# Antibody Fv design against a Dyella DUF1456 family protein

Target, a DUF1456 family protein from Dyella (possibly a single domain of it): MNYRQPPLNRAVNPMKMNWLWRLTCEVGYVGVDDVLSALNEAGIRVSRERALGWFKSEGEDGYFPLTIAELEQNLRALQSVRSGSLHATLSGIAGK

Starting Fv, with VH and VL each numbered sequentially: VH: EVQLVQSGAEVKKPGESLRISCKGSGYTFTSHMIEWVRQMPGKGLEWMGDIDPSDSRINYSPSFQGHVTISADKSISTAYLQWSSLKASDTAMYYCARANPKLPYAIDYWGQGTLVTVSS VL: DIVMTQTPLSLPVTPGEPASISCKSSQSPEELGGFPIRVTWYLQKPGQSPQLLIYWTSERLSGVPDRFSGSGSGTDFTLKISRVEAEDVGVYYCQNSTLYPLTFGQGTKLEIK

Backbone model:
Amino acid sequence: MNYRQPPLNRAVNPMKMNWLWRLTCEVGYVGVDDVLSALNEAGIRVSRERALGWFKSEGEDGYFPLTIAELEQNLRALQSVRSGSLHATLSGIAGK
Amino acid sequence: EVQLVQSGAEVKKPGESLRISCKGSGYTFTSHMIEWVRQMPGKGLEWMGDIDPSDSRINYSPSFQGHVTISADKSISTAYLQWSSLKASDTAMYYCARANPKLPYAIDYWGQGTLVTVSS
Amino acid sequence: DIVMTQTPLSLPVTPGEPASISCKSSQSPEELGGFPIRVTWYLQKPGQSPQLLIYWTSERLSGVPDRFSGSGSGTDFTLKISRVEAEDVGVYYCQNSTLYPLTFGQGTKLEIK
Repeated sequence: MNYRQPPLNRAVNPMKMNWLWRLTCEVGYVGVDDVLSALNEAGIRVSRERALGWFKSEGEDGYFPLTIAELEQNLRALQSVRSGSLHATLSGIAGK
Repeated sequence: EVQLVQSGAEVKKPGESLRISCKGSGYTFTSHMIEWVRQMPGKGLEWMGDIDPSDSRINYSPSFQGHVTISADKSISTAYLQWSSLKASDTAMYYCARANPKLPYAIDYWGQGTLVTVSS
Repeated sequence: DIVMTQTPLSLPVTPGEPASISCKSSQSPEELGGFPIRVTWYLQKPGQSPQLLIYWTSERLSGVPDRFSGSGSGTDFTLKISRVEAEDVGVYYCQNSTLYPLTFGQGTKLEIK
């Protein structure tokens, strides 16, 4: 059974961004260290505290709401690292 | 109250090594990145680099890459800036500063500065 | 590397009059992979460490008088002081606060004439 995705401009409630981010990272086997490394390679400044906060739900200590601009930023940075990989054998390292 | 207290002024000769310090208090040291900023006499501010003390991740300005070393010891809430061989052109005021992740990364607190004088 | 260029470098003003400082980036968001530059403004009063005024291009830090405002997008950013007071003298710096290297502008020295 194939899930039919909604239009991108209406797919995400801004209050649910951290939930979508966590789900996306689970699917891609991406941890906070992978995100920090990808952003650093793209020259984008982010602290570990804020990056950890993206993995938290509203109401948890250290929660930082992820914006849609940050979601795009993070995904573009992760995509850039994967397309820049020299060896297929390194895919497991980049996916962590 | 948040404070960044830097080590005292230094008078050095070319070729000598130096490490200056920046001790943070009044907050969780690992929750904020620390930056170093140079101000040469009568000149503007120059970003040297930063460190995230939680994982020791460092980014240098290309102008300072290979010329200084940034580090931190989170067990004593202290960041460091270090030269292995000082030059006369290193004469300047050096500030440490705290980047606030909630302002996204604007510097909300500055140290008092450390004046480094390098002369023959 | 992103260069932030401030104009003017020297800004003599009469008390009570407006002041405006420009900060321009050498690179556009398109040249930076679509990532926008956000600008932070600092004031360094004579003999003091710098202090934060405006972050995220336009957000005023709590406690900063509302006569200070920041604006801009793309490559062009502006700090405005609607009515200059004697306590506003010092050197104003813009900074690229989001994309490494986190370069400062050269500074604008504001003086009372």

All structures and changes in binding here come from computer prediction, not from experiment.

## CDR-H2 and the VL loops

Q: VL T98, in CDR-L3, shares a backbone-to-backbone hydrogen bond with target R45. What does the first trial, VL T98N, do?

A: It gives a predicted gain and becomes the parent sequence. N98 keeps the bond, and VH Y105 adds a backbone hydrogen bond to target R45. The benefit may be indirect, with neighbouring loops settling better around this arginine.

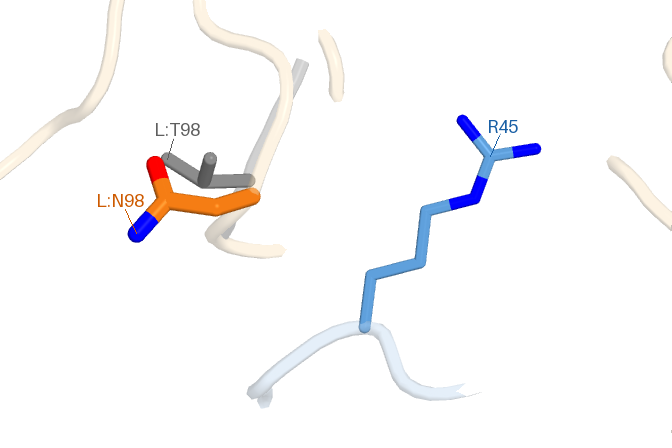
VL T98N beside target R45, with the old side chain gray, the new one orange and the target blue. These views use one predicted model apiece and draw its polar contacts as dashes; the text counts only contacts that most of the models share.

Q: In CDR-H2, VH D50 forms a salt bridge with target R45, and VH N59 hydrogen-bonds to target N40. How does VH D50K with N59S fare?

A: The predicted loss is large, and the pair is dropped. The variant cannot be placed reliably on the target. Lysine probably repels the arginine that aspartate attracted, although the shorter serine may contribute too.

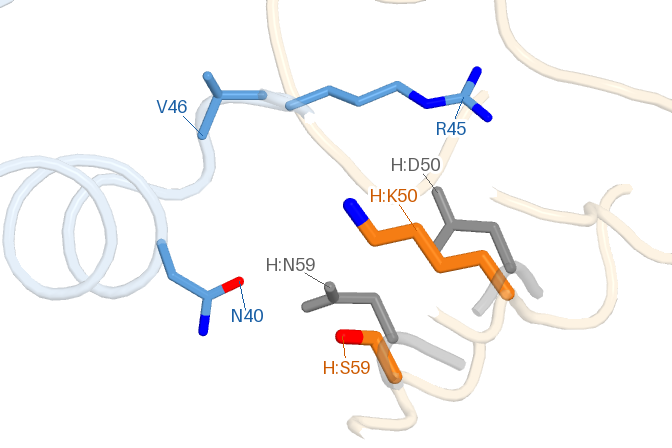
VH D50K and N59S, overlaid on the parent pose, with target N40, R45 and V46.

Q: VH D55 pairs with target R48, and VH R57 hydrogen-bonds to the target V46 backbone. VL G34 grazes target R76, and VL L99 rests on target I44. What follows from VH D55E and R57T with VL G34S and L99F?

A: The variant is far inferior by the score and is discarded. No dependable pose emerges. Threonine may be too short to replace the arginine's bond, but no substitution can be singled out.

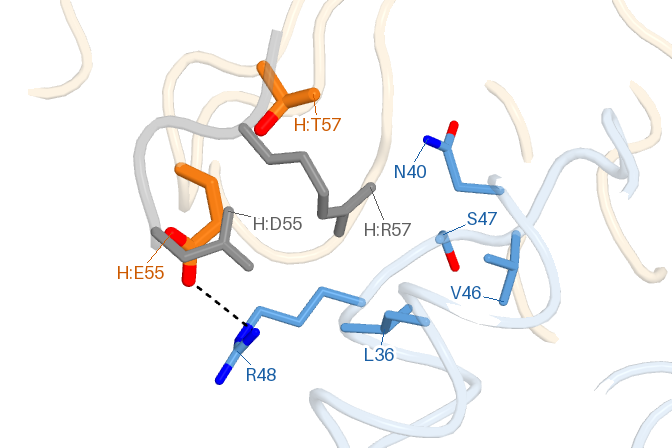
VH D55E and R57T with target L36, N40 and V46 to R48.

Q: VL F35, in CDR-L1, lies against target A42, I44, Q73 and R76. What is the effect of VL F35P?

A: It is predicted to be neutral, so F35 stays. Proline touches only target I44, and VL G33 loses its backbone hydrogen bond to target R76. This patch apparently contributes less than its extent suggests.

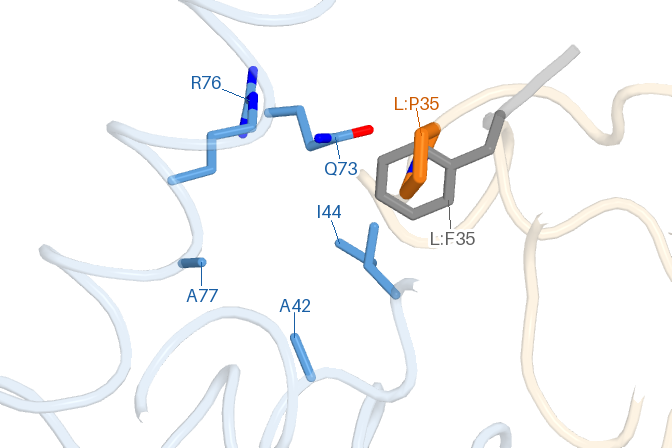
VL F35P with target A42, I44, Q73, R76 and A77.

## CDR-H3 and its neighbours

Q: VH K102 contacts target F64. VH Y105 covers target R45, V46, S47 and R50, hydrogen-bonding to R45 and the S47 backbone. What happens with VH K102D and Y105D?

A: The pair is predicted to be beneficial and enters the parent sequence. D102 still contacts F64. D105 gives up packing on R45 and R50 but keeps the hydrogen bonds and adds one to the S47 side chain. VH P101 now packs against target E49 and R50, and the VL S97 backbone bonds to R45, while the VH D55 salt bridge and VL G33 bond disappear. A small hydrogen-bond acceptor plausibly suits S47, though neither substitution is tested alone.

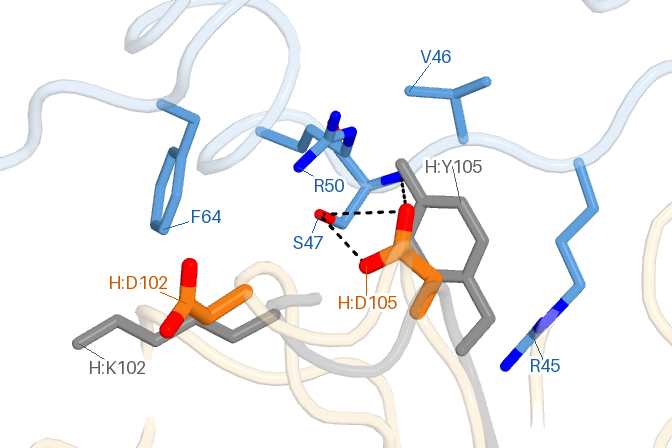
VH Y105D and K102D with target R45 to S47, R50 and F64.

Q: VH D50, VH D105, VL N98 and VL L102 all contact target R45, and D105 also bonds to target S47. How do VH D50E and D105K combine with VL N98G and L102W?

A: They produce a large predicted loss and are not kept. The binding pose is uncertain. Added positive charge and bulk could both disturb the space around R45.

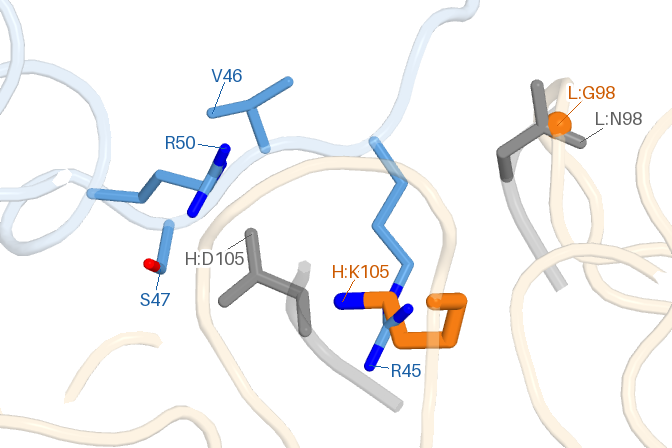
VH D105K and VL N98G, overlaid on the parent pose, with target R45 to S47 and R50.

Q: VH S31, in CDR-H1, touches target E49, and VH P104 touches target R50. What comes of VH S31D with P104Y?

A: This variant is far inferior by the score, so the parent sequence stands. With no trustworthy pose, there are no contacts to explain the result, and it applies only to this pair in this background.

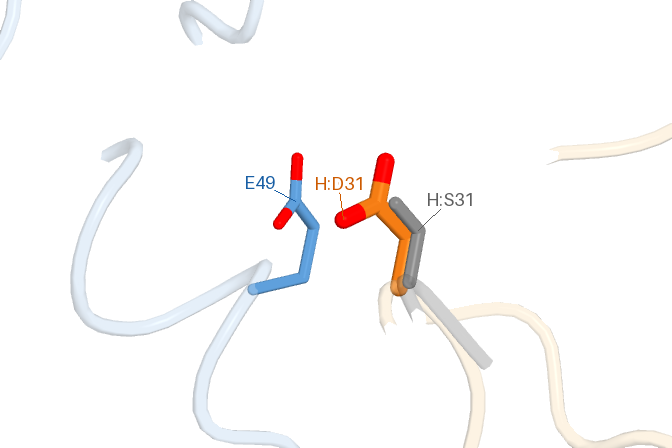
VH S31D, overlaid on the parent pose, beside target E49.

Q: VH P104 sits against target R50, and VL L102 against target R45. What does a trial of VH P104D with VL L102A show?

A: The pair is predicted to be strongly deleterious and is set aside. The Fv shifts on the target, leaving D104 without a stable partner and A102 against target R4. Trimming the leucine may remove support for R45, or the aspartate may unsettle CDR-H3.

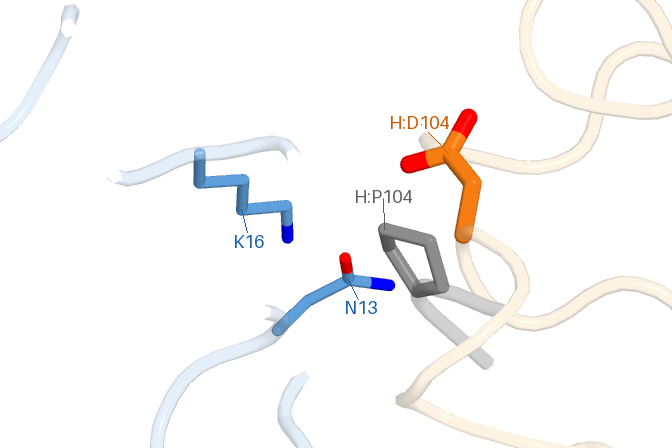
VH P104D, with the parent binder overlaid on the variant's pose, near target N13 and K16.

## Around VH 101 and VL 100

Q: VH P101 nestles against target E49, R50 and F64, and its backbone hydrogen-bonds to R50. What does VH P101G do?

A: A large predicted loss results, and proline stays. Glycine keeps the backbone bond but none of the packing, and VH D105 loses its hold on target S47. A new hydrogen bond from VL R38 to target Q73 does not compensate. The proline ring probably both fills space and braces the loop.

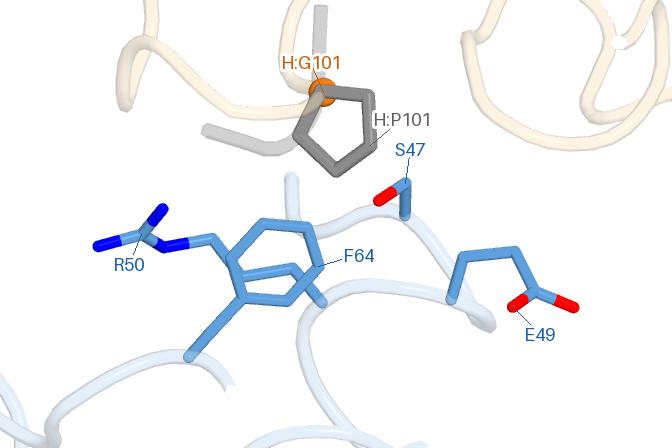
VH P101G with target S47, E49, R50 and F64.

Q: VH D55 touches target R48, and VH P101 meets target E49, R50 and F64. The VL S97 backbone bonds to target R45, while VL Y100 lies along target G43 to R45. How do VH D55E and P101K fare with VL S97G and Y100H?

A: The set is far inferior by the score and is rejected. Its placement on the target is unreliable. Losing the proline is a likely contributor, given the previous trial, but the other substitutions may matter as well.

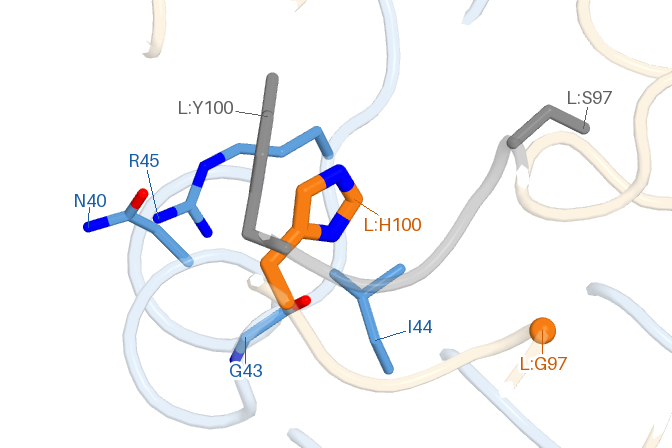
VL Y100H and S97G with target N40 and G43 to R45.

Q: VH S31 and P101 both touch target E49, and P101 also meets target R50 and F64. What is predicted for VH S31E with P101E?

A: The predicted loss is large, and neither is retained. No convincing pose is found. Removing the proline may be enough to account for this, and crowding glutamates near E49 could add repulsion.

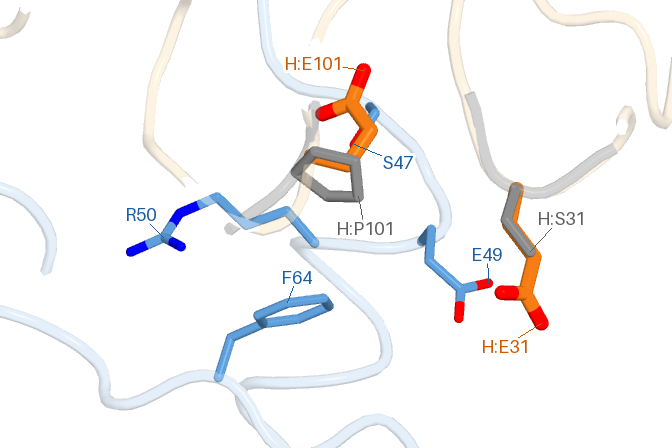
VH P101E and S31E, overlaid on the parent pose, with target S47, E49, R50 and F64.

Q: VH R57 bonds to the target V46 backbone, and VH P101 packs against target E49, R50 and F64. What about VH R57N with P101V?

A: They are predicted to be strongly deleterious, leaving the parent sequence unchanged. N57 only brushes target N40. V101 keeps the R50 and F64 contacts, yet VH D105 loses its hydrogen bonds to target R45 and S47, and VL R38 again bonds to target Q73. The resemblance to P101G suggests that nonpolar packing cannot replace proline's control of loop shape.

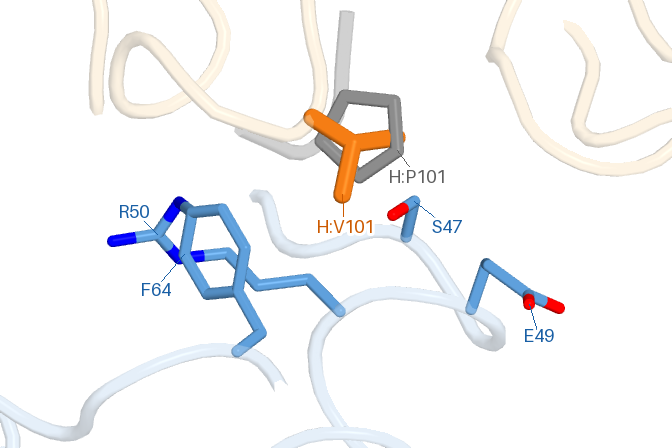
VH P101V with target S47, E49, R50 and F64.

Q: VL Y100 lies along target G43, I44 and R45, with a backbone-to-backbone hydrogen bond to G43. How does VL Y100D fare?

A: It brings a large predicted loss, so tyrosine stays. The variant has no well-defined pose. This stretch of target loop seems to need a broad ring against it, which a small acid cannot supply even with an arginine nearby.

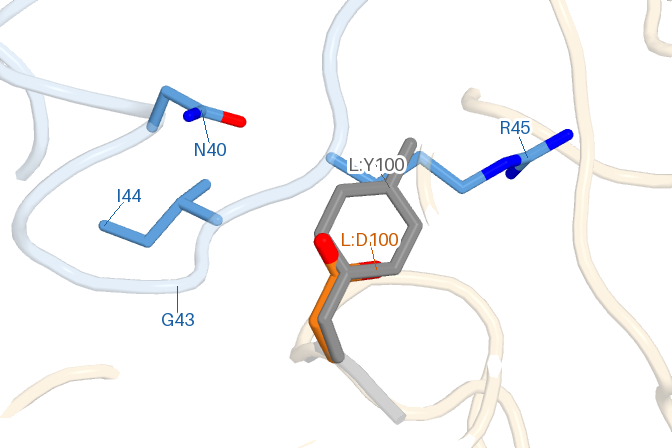
VL Y100D, overlaid on the parent pose, with target N40 and G43 to R45.

## The CDR-H3 and CDR-L3 contact surfaces

Q: VH S31, D102 and P104 touch target E49, F64 and R50 respectively, and VL L99 rests on target I44. What follows from VH S31D, D102K and P104Y with VL L99I?

A: The combination is superior by the score and becomes the parent sequence. Y104 extends from R50 to target T67 and E70, and K102 still contacts F64. D31 sits against E49 despite their like charges, while I99 only skims target G43 and I44.

The tyrosine's wider contact may help, but S31D with P104Y gave a large predicted loss earlier. The difference lies in D102K, L99I or both. One possibility is that lysine offsets the added negative charge.

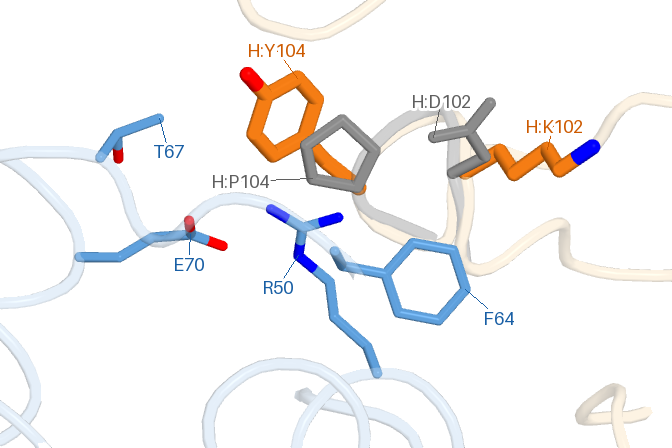
VH P104Y and D102K with target R50, F64, T67 and E70.

Q: VH D31 touches target E49, VH R57 bonds to the target V46 backbone, VH K102 contacts target F64, and VL N98 bonds to the target R45 backbone. What do VH D31S, R57N and K102H do with VL N98V?

A: They give a predicted loss and are not adopted. S31, H102 and V98 keep their predecessors' contacts, but N57 trades the V46 bond for a glancing contact with target N40. That missing bond is a plausible, unproven cause.

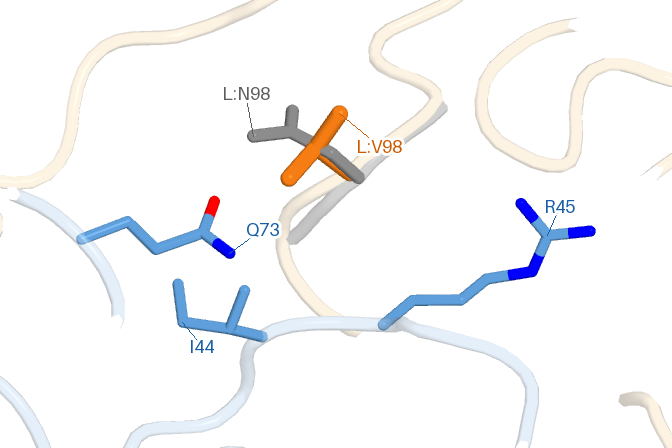
VL N98V with target I44, R45 and Q73.

Q: VL I99 makes light contact with target G43 and I44. What is the effect of VL I99V?

A: It is predicted to be neutral, and isoleucine is kept. Valine skims the same residues, so the extra carbon appears to add little.

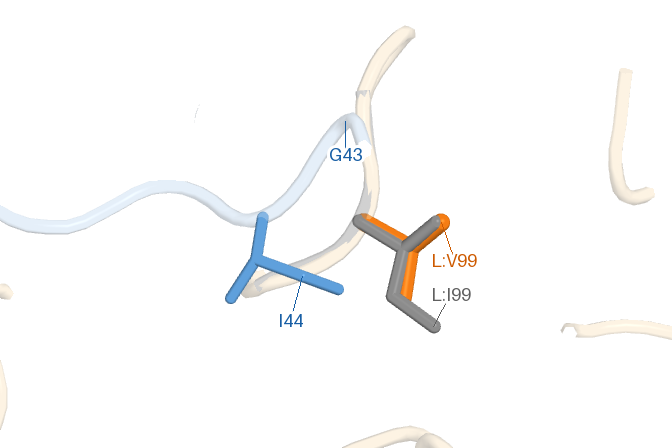
VL I99V beside target G43 and I44.

Q: VH N59 hydrogen-bonds to target N40, and VL N98 to the target R45 backbone. How does VH N59L with VL N98D fare?

A: The pair is far inferior by the score and is dropped. D98 keeps the backbone bond, but L59 cannot hydrogen-bond through its side chain and scarcely reaches N40. VH D105 gains a salt bridge to target R50, while VH P101 loses its backbone bond there. The lost bonds may outweigh the new charge pair.

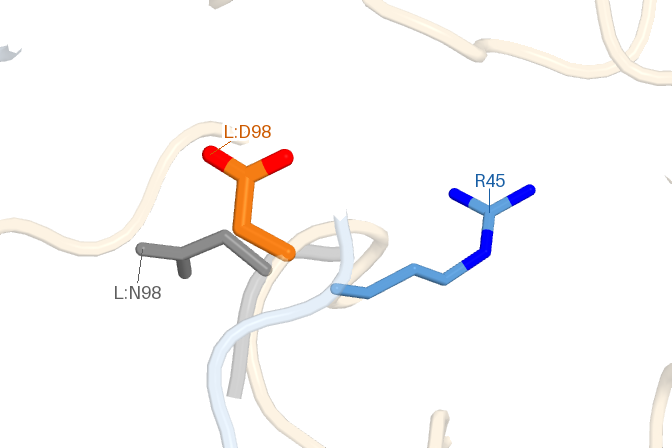
VL N98D beside target R45.

Q: VH K102 contacts target F64, and VH Y104 spans target R50, T67 and E70. VL Y100 covers target G43 to R45, and VL L102 touches R45. What comes of VH K102I and Y104Q with VL Y100N and L102D?

A: The predicted loss is large, and the parent sequence stands. I102 still meets F64, but Q104 contacts only R50 and N100 only G43. Salt bridges form from VL D102 to R45 and from VH D55 to target R48, yet they apparently cannot make up for the lost aromatic packing.

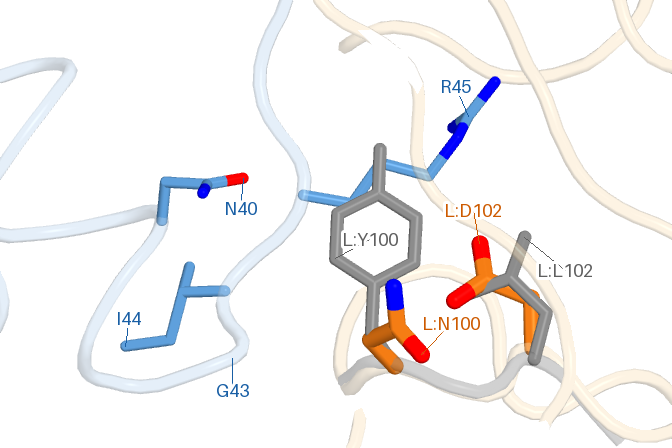
VL Y100N and L102D with target N40 and G43 to R45.

## The whole interface

The best design carries VH S31D, P104Y and Y105D with VL T98N and L99I. It is far superior to the start by the score, and its interface is confidently predicted.

Final sequence: VH: EVQLVQSGAEVKKPGESLRISCKGSGYTFTDHMIEWVRQMPGKGLEWMGDIDPSDSRINYSPSFQGHVTISADKSISTAYLQWSSLKASDTAMYYCARANPKLYDAIDYWGQGTLVTVSS VL: DIVMTQTPLSLPVTPGEPASISCKSSQSPEELGGFPIRVTWYLQKPGQSPQLLIYWTSERLSGVPDRFSGSGSGTDFTLKISRVEAEDVGVYYCQNSNIYPLTFGQGTKLEIK

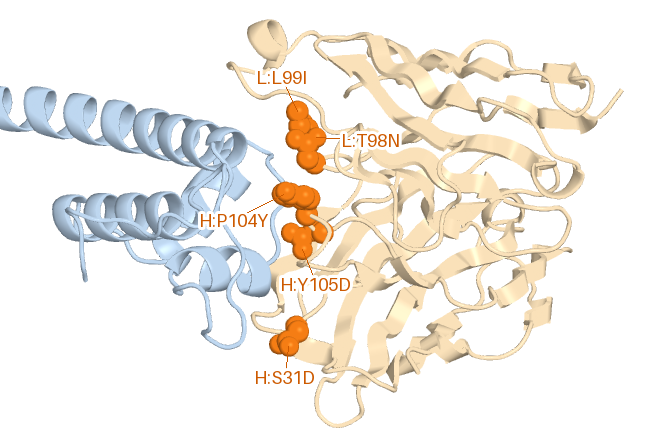
The final complex, with the target pale blue, the binder pale orange and side chains that differ from the start as orange spheres.

The predictions favor a binder centred on the target loop from G43 to S47. Target R45 is held by the acids VH E35 and D50, by packing from VH M33 and VL Y100 and L102, and by backbone bonds from VH D105 and VL S97 and N98. The clearest single-position preferences are proline at VH 101, tyrosine over aspartate at VL 100, and asparagine over threonine at VL 98.

Combined substitutions more tentatively favor a small acid at VH 105 for target S47, a long hydrogen-bond donor at VH 57 for the target V46 backbone, and a polar amide at VH 59 for target N40. Tyrosine at VH 104 is favored in the background containing VH K102 and VL I99. VL 35 and 99 tolerate smaller nonpolar residues.

The predictions argue against replacing VH P101, putting positive charge beside target R45, and trading aromatic packing for extra salt bridges.